Q: Which surface of the target does the binder cover, and what are the two chains? The target is a TIGR00725 family protein from Candidatus Marinimicrobia: MKHKKHIIAVFGGREADQKVLEEAELFGQLAAEAGWIIICGGKGGVMEAVCRGVDAKGGISVGLLPEGNDLEVNEYVSIPLATGLGYARNEVLALACHAACAFGGKYGTLSEIAHALNNQKPVASVESWKIYGVHECKHAREAFEWIQAQLK
The starting design is a 63-residue minibinder: SKKELKKEATKIKAMIDKDENGEGEAIVIYEFPDGLAVVRLLDVFVKSEEELEKVVEEYLKKQ

Co-folded model of the target and the binder:
Amino acid sequence: MKHKKHIIAVFGGREADQKVLEEAELFGQLAAEAGWIIICGGKGGVMEAVCRGVDAKGGISVGLLPEGNDLEVNEYVSIPLATGLGYARNEVLALACHAACAFGGKYGTLSEIAHALNNQKPVASVESWKIYGVHECKHAREAFEWIQAQLK
Amino acid sequence: SKKELKKEATKIKAMIDKDENGEGEAIVIYEFPDGLAVVRLLDVFVKSEEELEKVVEEYLKKQ
Repeated sequence: MKHKKHIIAVFGGREADQKVLEEAELFGQLAAEAGWIIICGGKGGVMEAVCRGVDAKGGISVGLLPEGNDLEVNEYVSIPLATGLGYARNEVLALACHAACAFGGKYGTLSEIAHALNNQKPVASVESWKIYGVHECKHAREAFEWIQAQLK
Repeated sequence: SKKELKKEATKIKAMIDKDENGEGEAIVIYEFPDGLAVVRLLDVFVKSEEELEKVVEEYLKKQ
């Protein structure tokens, strides 16, 4: 059907440099304008920044929380999902998405990236790990455009 | 390939993708010239650096 919604995962830590947070927010804006659904861990830092960008443009974000409650979900998430899955949450993120984008440094996102690559999902990065199989980008717009090309 | 990864990597290291208790998934990282990395999940949850070392040692021996 021509109305299929693309689900894009965003990986990133609870703490990140201001530049990284700005790139994540821009990515969220671009994703919302494209009609993508953003899925993430739903907490602070990069996750909050991307959800803020999505919200600013009237888009939809899903926060997939590892706990059995949504007490730590950031205020910008559209749909908080308390799963209680703990670490299994990372595999669900990877399986549910059609593509992913990682924002930030070498730590805090590696497991999420590895799960996505293991499930043969396209993965872009901005200011993140230099990992084989990941499309390294300097800016959110580059990552957005690359992901858009991977989807069709 | 796994054989090529072991042969050509300049460094092999491991880490726990930690939660607030220092526990998490065990990961092996193969580092290459120019800073490129290949990441492998061991599909094992570990609770300490000691457990990490044990599971990584077993993983690498099988390659």

A: The binder covers a patch formed by target helix residues, including Y87, Y107, L110, S111, A114 and H115, and a loop running from W129 to Y132. Much of it is greasy or aromatic, with polar S111 and H115 among the rest. The binder meets it mainly with three strands. M15 lies on Y107 and L110, I27 and I29 cover L110 and its neighbours, L36 sits against K130, I131 and Y132, and L41 reaches A114 and H115. D17 and E25 add H-bonds, while F45 rests on Y87. Every structure and outcome discussed here is a model's prediction; none is a laboratory measurement.

Q: Take the double mutant D19I+L36Q. What do those binder residues do first, and what follows?

A: D19, in a loop, has no steady target contact; L36, on strand 3, packs against K130, I131 and Y132. The mutant ranks far lower in silico, so the baseline stays. The model no longer places the binder with confidence, so new contacts can't be read. A likely factor is that Q36 puts a polar group where a greasy one was buried, though D19I may contribute.

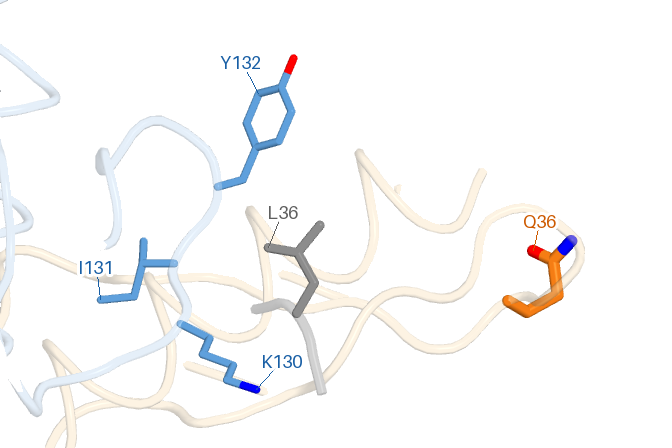
L36Q laid onto the baseline's pose, with the old side chain gray, the new one orange and target residues K130, I131 and Y132 blue. In every panel, a dashed line is a polar contact in that particular model; the discussion ignores those that don't recur across predictions.

Q: What about D19Y+L41D?

A: D19 is still without a steady partner, while L41 on strand 3 packs on the target's A114 and H115. The substitutions are predicted to destabilize the complex severely, and the baseline is kept. Again there is no reliable pose. Placing a charge against A114 probably hurts, but the pair doesn't separate D41 from Y19.

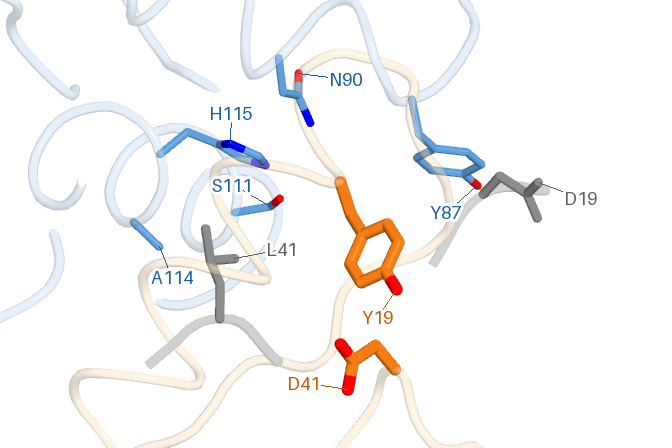
D19Y and L41D laid onto the baseline's pose, near target residues Y87, N90, S111, A114 and H115.

Q: Could a larger greasy residue serve at 36? The mutant is G24S+L36F.

A: G24 is a loop residue that touches nothing steadily, and L36 holds its place on K130, I131 and Y132. The modelled interface deteriorates drastically, and the baseline doesn't change. The binder's placement is uncertain once more. F36 keeps the greasy character, so its bulk or flat shape may be the difficulty; G24S remains a possible contributor.

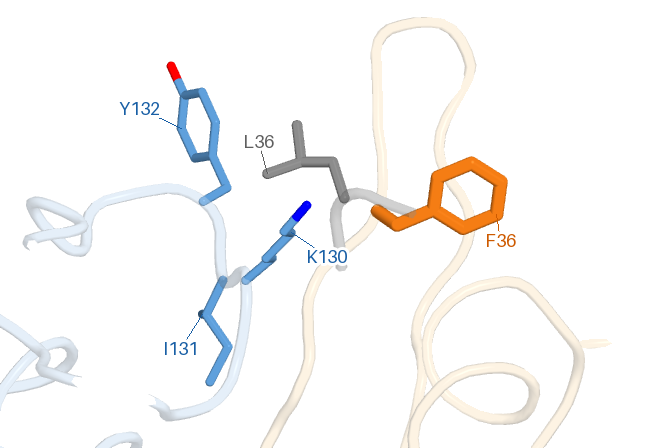
L36F laid onto the baseline's pose, beside target residues K130, I131 and Y132.

Q: And M15I+A37D?

A: M15 on strand 1 packs on Y107 and L110. A37 on strand 3 pairs backbone to backbone with K130 and Y132. This mutant is predicted to bind much more weakly, leaving the baseline in place. No dependable contacts emerge. The contacts don't show which substitution is responsible.

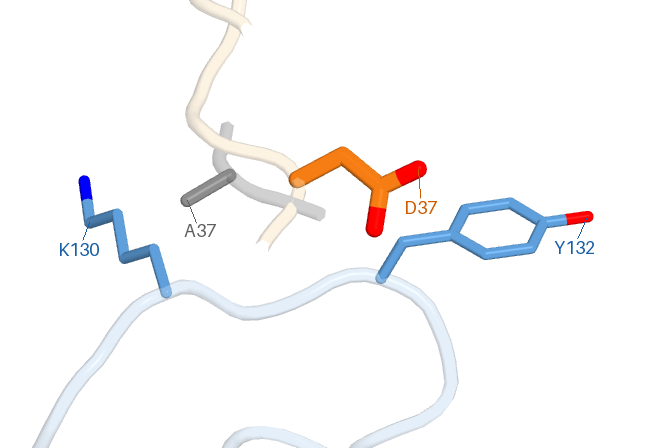
A37D laid onto the baseline's pose, with target residues K130 and Y132.

Q: Position 37 again, now as A37Y+R40T?

A: A37 offers the target its backbone but little side chain, and R40 on the same strand has no steady contact. The mutant outperforms the baseline in silico and replaces it, so Y37 and T40 are carried forward. Y37 keeps both backbone H-bonds and adds packing on W129, plausibly a favourable meeting of two aromatic rings. T40 still touches nothing steadily. Elsewhere, K2 and L5 now reach Y132 and V39 reaches A114, while E25 loses its H-bond to S111.

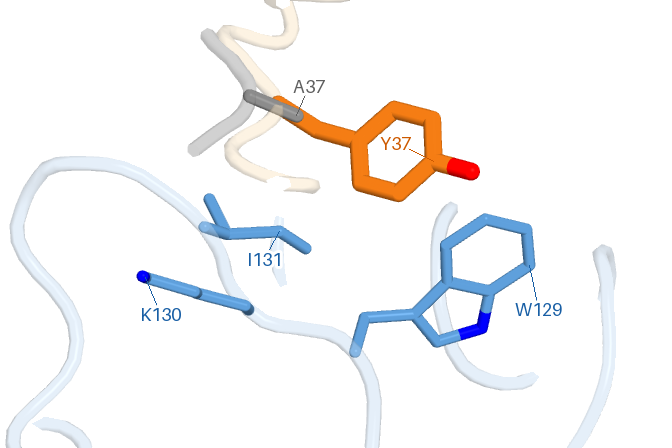
A37Y beside target residues W129, K130 and I131.

Q: On that new baseline, what does M15W+L36W do?

A: M15 now packs on Y107 alone, and L36 still covers K130, I131 and Y132. The mutant ranks far lower, and the baseline stands. Its pose can't be trusted. Two large rings may be too bulky for these places, but the result doesn't divide the blame.

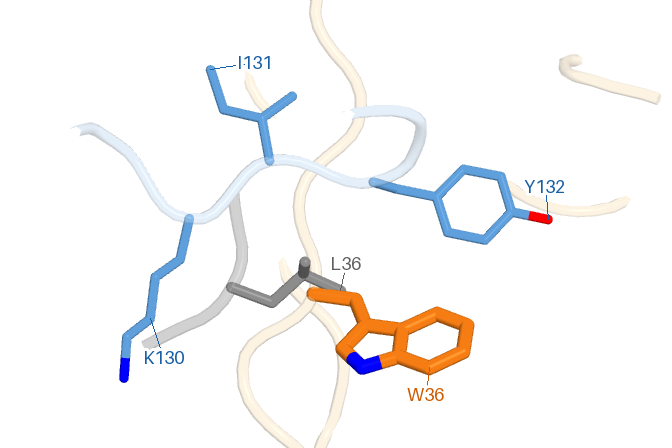
L36W near target residues K130, I131 and Y132.

Q: How about K13L+D17N?

A: K13 on strand 1 only grazes Y107; D17, in the following loop, H-bonds to S111 and packs on it. The complex is predicted to be strongly destabilized, so neither substitution is retained. The binding pose is lost to confident prediction. Both substitutions remove a charge from the binder's polar edge, which may matter, though neither was tested alone.

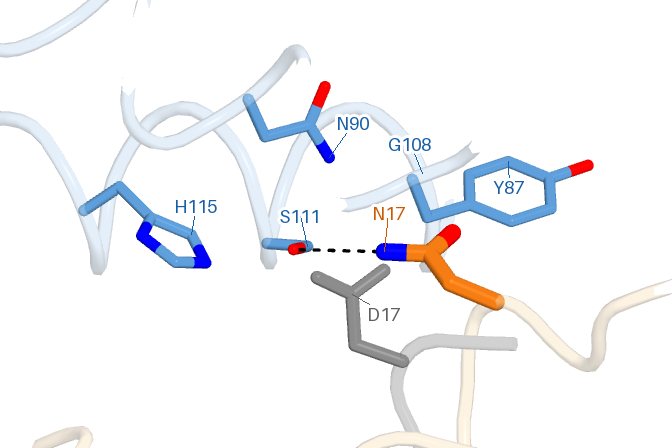
D17N near target residues Y87, N90, G108, S111 and H115.

Q: Then L36Y+L41F, two aromatic replacements?

A: L36 packs on K130, I131 and Y132, and L41 on A114, H115 and N118. The modelled interface falls apart, and the baseline is unchanged. No settled contacts can be described. Both rings are bulkier than leucine, a possible cause, but their effects can't be separated.

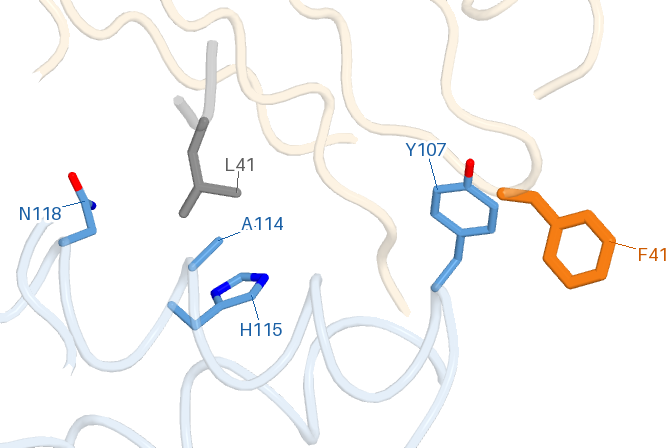
L41F laid onto the baseline's pose, around target residues Y107, A114, H115 and N118.

Q: What if the acid at 17 is lengthened and the one at 25 removed: D17E+E25T?

A: D17 H-bonds to S111 and packs on it, while loop residue E25 makes only marginal contact with H115. The mutant is predicted to bind more tightly and becomes the baseline. E17 H-bonds to N90, S111 and H115, perhaps because its longer side chain reaches more polar partners. T25 only skims Y87, and K13 gains an H-bond to Y107. The gain belongs to the pair.

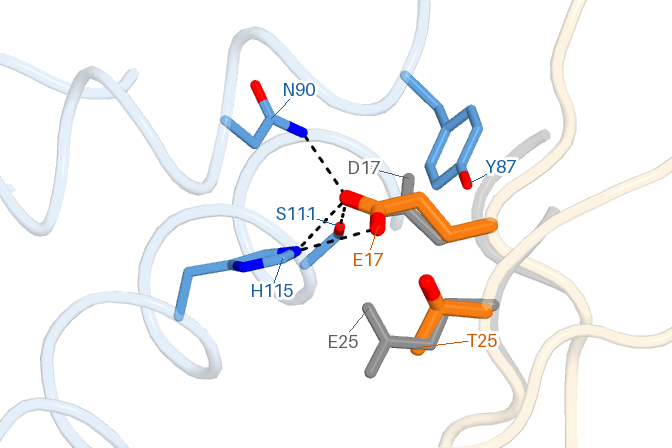
D17E and E25T near target residues Y87, N90, S111 and H115.

Q: Does M15Y+E17D add anything?

A: M15 packs on Y107; E17 has the H-bonds to N90, S111 and H115. The mutant ranks level with the baseline, which is therefore kept. Y15 packs on Y107 and L110 and H-bonds to S111 and to the backbones of Y107 and S111. D17 keeps N90 and S111 but loses H115. One reading is that the tyrosine's added contacts offset the shorter acid's loss.

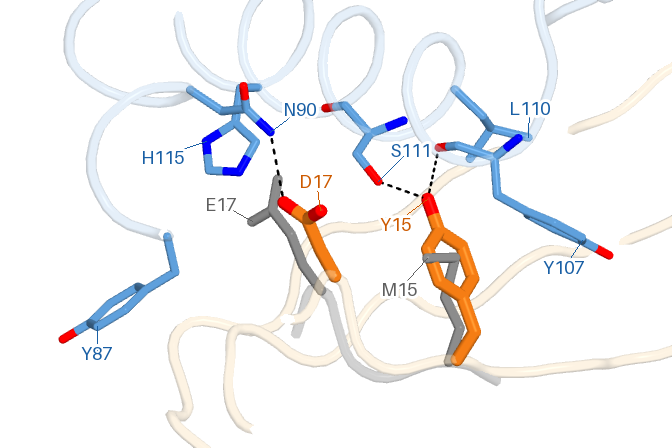
E17D and M15Y among target residues Y87, N90, Y107, L110, S111 and H115.

Q: With E17 restored, what happens in M15I+D19P?

A: M15 packs on Y107, and D19 now packs on Y87. The mutant underperforms badly, and the baseline holds. I15 still touches Y107, but P19 has no steady contact. E17 shifts onto Y87, losing its H-bond to N90 and its packing on S111 and H115. Proline's rigidity may disturb this loop, although M15I changes too.

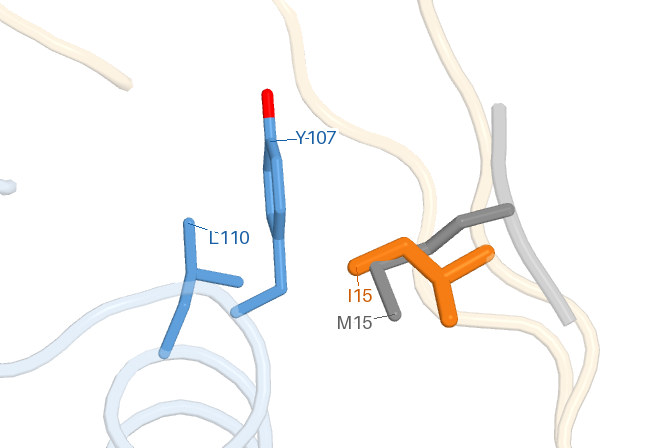
M15I near target residues Y107 and L110.

Q: And M15Y+F45V?

A: M15 packs on Y107, while F45, in a loop, packs on Y87. The modelled interface improves greatly, so Y15 and V45 join the baseline. Both keep those partners. D19 now packs on G86 and H-bonds to the backbone of Y87, and E23 packs on Y87. E17 loses all three H-bonds, so the gain isn't a simple tally of contacts. The smaller V45 may leave more room around Y87, but the pair shares the credit.

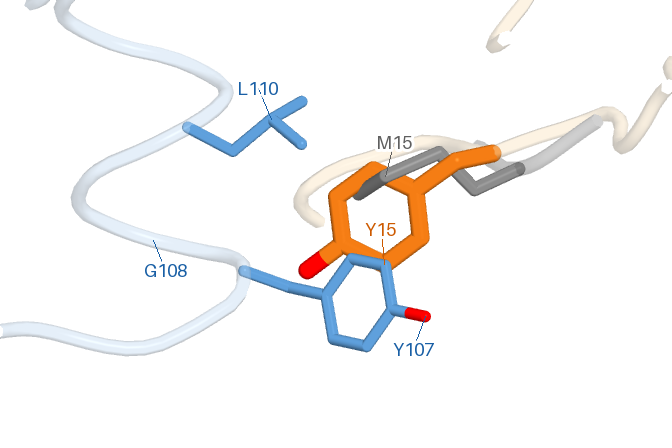
M15Y beside target residues Y107, G108 and L110.

Q: With D19 now engaged, what does D19A+L36F do?

A: D19 packs on G86 and Y87 and H-bonds to the latter's backbone; L36 covers K130, I131 and Y132. The mutant is predicted to bind far more weakly, and the baseline remains. A19 has no steady contact, and F36 keeps only K130. E17 regains H-bonds to S111 and H115, but K13 loses its H-bond to Y107. Alanine can't replace the aspartate's polar contact, a likely part of the loss alongside the poorer packing at 36.

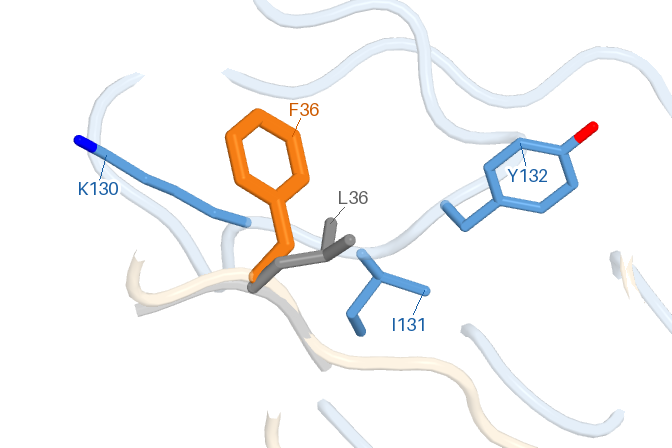
L36F near target residues K130, I131 and Y132.

Q: Would L36F fare differently with L41S?

A: L36 has its usual three partners, and L41 packs on H115 and N118. The result is a far lower rank, with no change of baseline. F36 packs on K130 and Y132 but not I131; S41 touches A114 and H115. K2 also leaves Y132. Serine offers less greasy surface than leucine, which may add to the poorer fit at 36.

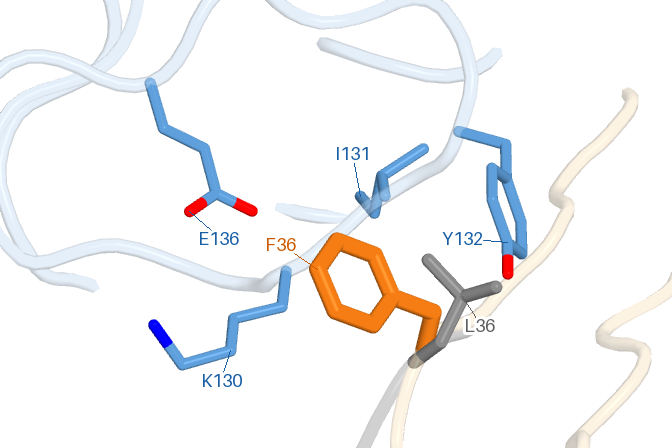
L36F near target residues K130, I131, Y132 and E136.

Q: What about two new acids, K18E+V38E?

A: K18, in a loop, has no steady partner, while V38 on strand 3 packs on Y132. The complex is predicted to be heavily destabilized, and the baseline stays. E38 loses Y132, E18 barely meets Y87, and D19 gives up its contacts with G86 and Y87. Y15 gains L110 and S111, without rescuing the rank. A charge is probably a poor substitute for valine against an aromatic ring, though K18E may also disturb the loop.

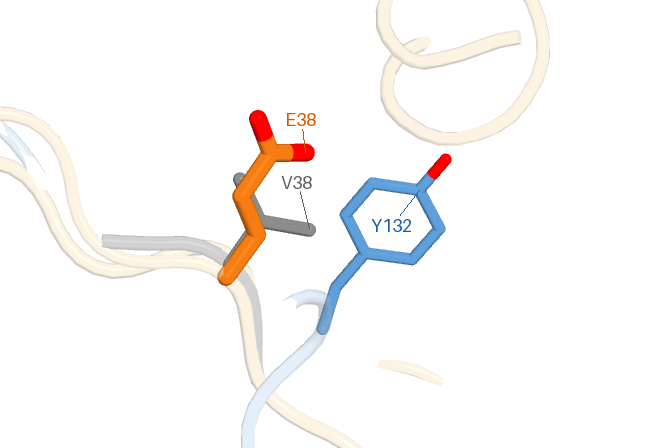
V38E near target residue Y132.

Q: Do larger greasy side chains help in I27M+V39F?

A: I27 on strand 2 packs on S111; V39 on strand 3 packs on L110, A114 and I131. The mutant ranks lower, and the baseline is retained. M27 reaches L110, S111 and A114, while F39 adds I113 to its partners. I29, however, loses L110. Extra bulk may strain the packing nearby, despite the wider contact.

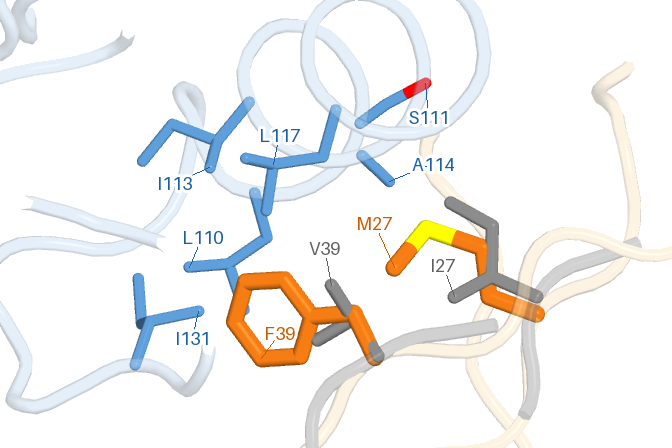
V39F and I27M among target residues L110, S111, I113, A114, L117 and I131.

Q: And D19A+I27T?

A: D19 holds G86 and Y87, including the backbone H-bond, and I27 packs on S111. The modelled interface deteriorates severely, so the baseline survives. No confident arrangement remains. The mutant gives up both an acid and a greasy side chain, either of which could matter.

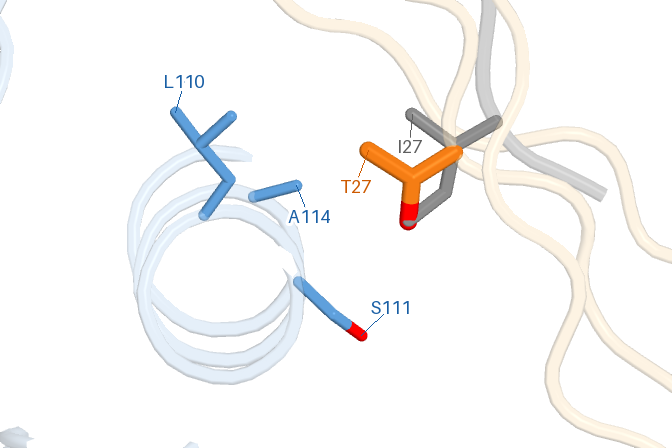
I27T near target residues L110, S111 and A114.

Q: How does the gentler pair K13R+I29L behave?

A: K13 H-bonds to Y107, and I29 on strand 2 packs on Y107 and L110. The mutant is predicted to bind more weakly, though without a collapse, and the baseline stays. R13 keeps the H-bond, but L29 retains only L110. The lost packing on Y107 may explain the drop, even with E17 regaining N90.

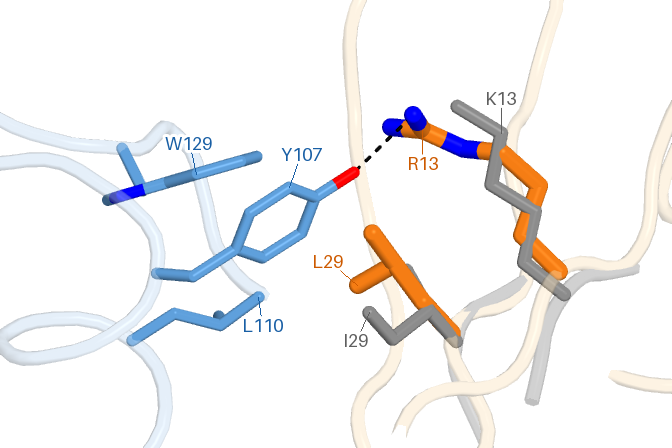
I29L and K13R near target residues Y107, L110 and W129.

Q: Which design stands as the overall best?

A: It is the one carrying M15Y, D17E, E25T, A37Y, R40T and F45V, which ranks far above the start in silico: SKKELKKEATKIKAYIEKDENGEGTAIVIYEFPDGLYVVTLLDVVVKSEEELEKVVEEYLKKQ

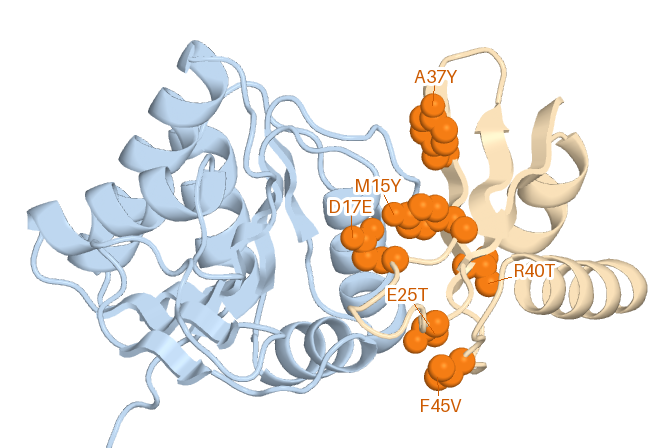
The whole final complex, with the target pale blue, the binder pale orange and the side chains that differ from the start shown as orange spheres.

Q: What, then, does this target want from a binder?

A: The predictions favor a greasy strand face with polar support at its edge. Position 36 favors leucine against K130, I131 and Y132: Q, F, W and Y all rank far lower, always alongside another substitution. Keep 38 greasy against Y132, and leucine at 41 near H115 and N118; D, F and S there all come with large losses. Isoleucine is the safer choice at 27 and 29, and valine at 39, since the alternatives tried rank lower in pairs.

Tyrosine suits 37, where it meets W129 while the backbone pairs with K130 and Y132; aspartate there appears in a failed pair. Tyrosine at 15 against Y107 is promising, level in one pair and much better in another, whereas I and W appear only in losing mutants. Valine at 45 is supported only together with Y15.

At the polar edge, keep an acid at 17, with glutamate favored in its pair with T25, and aspartate at 19, facing G86 and Y87. Lysine at 13 can H-bond to Y107. Avoid charges on the greasy face, and don't assume that a bigger side chain or more contacts means tighter predicted binding.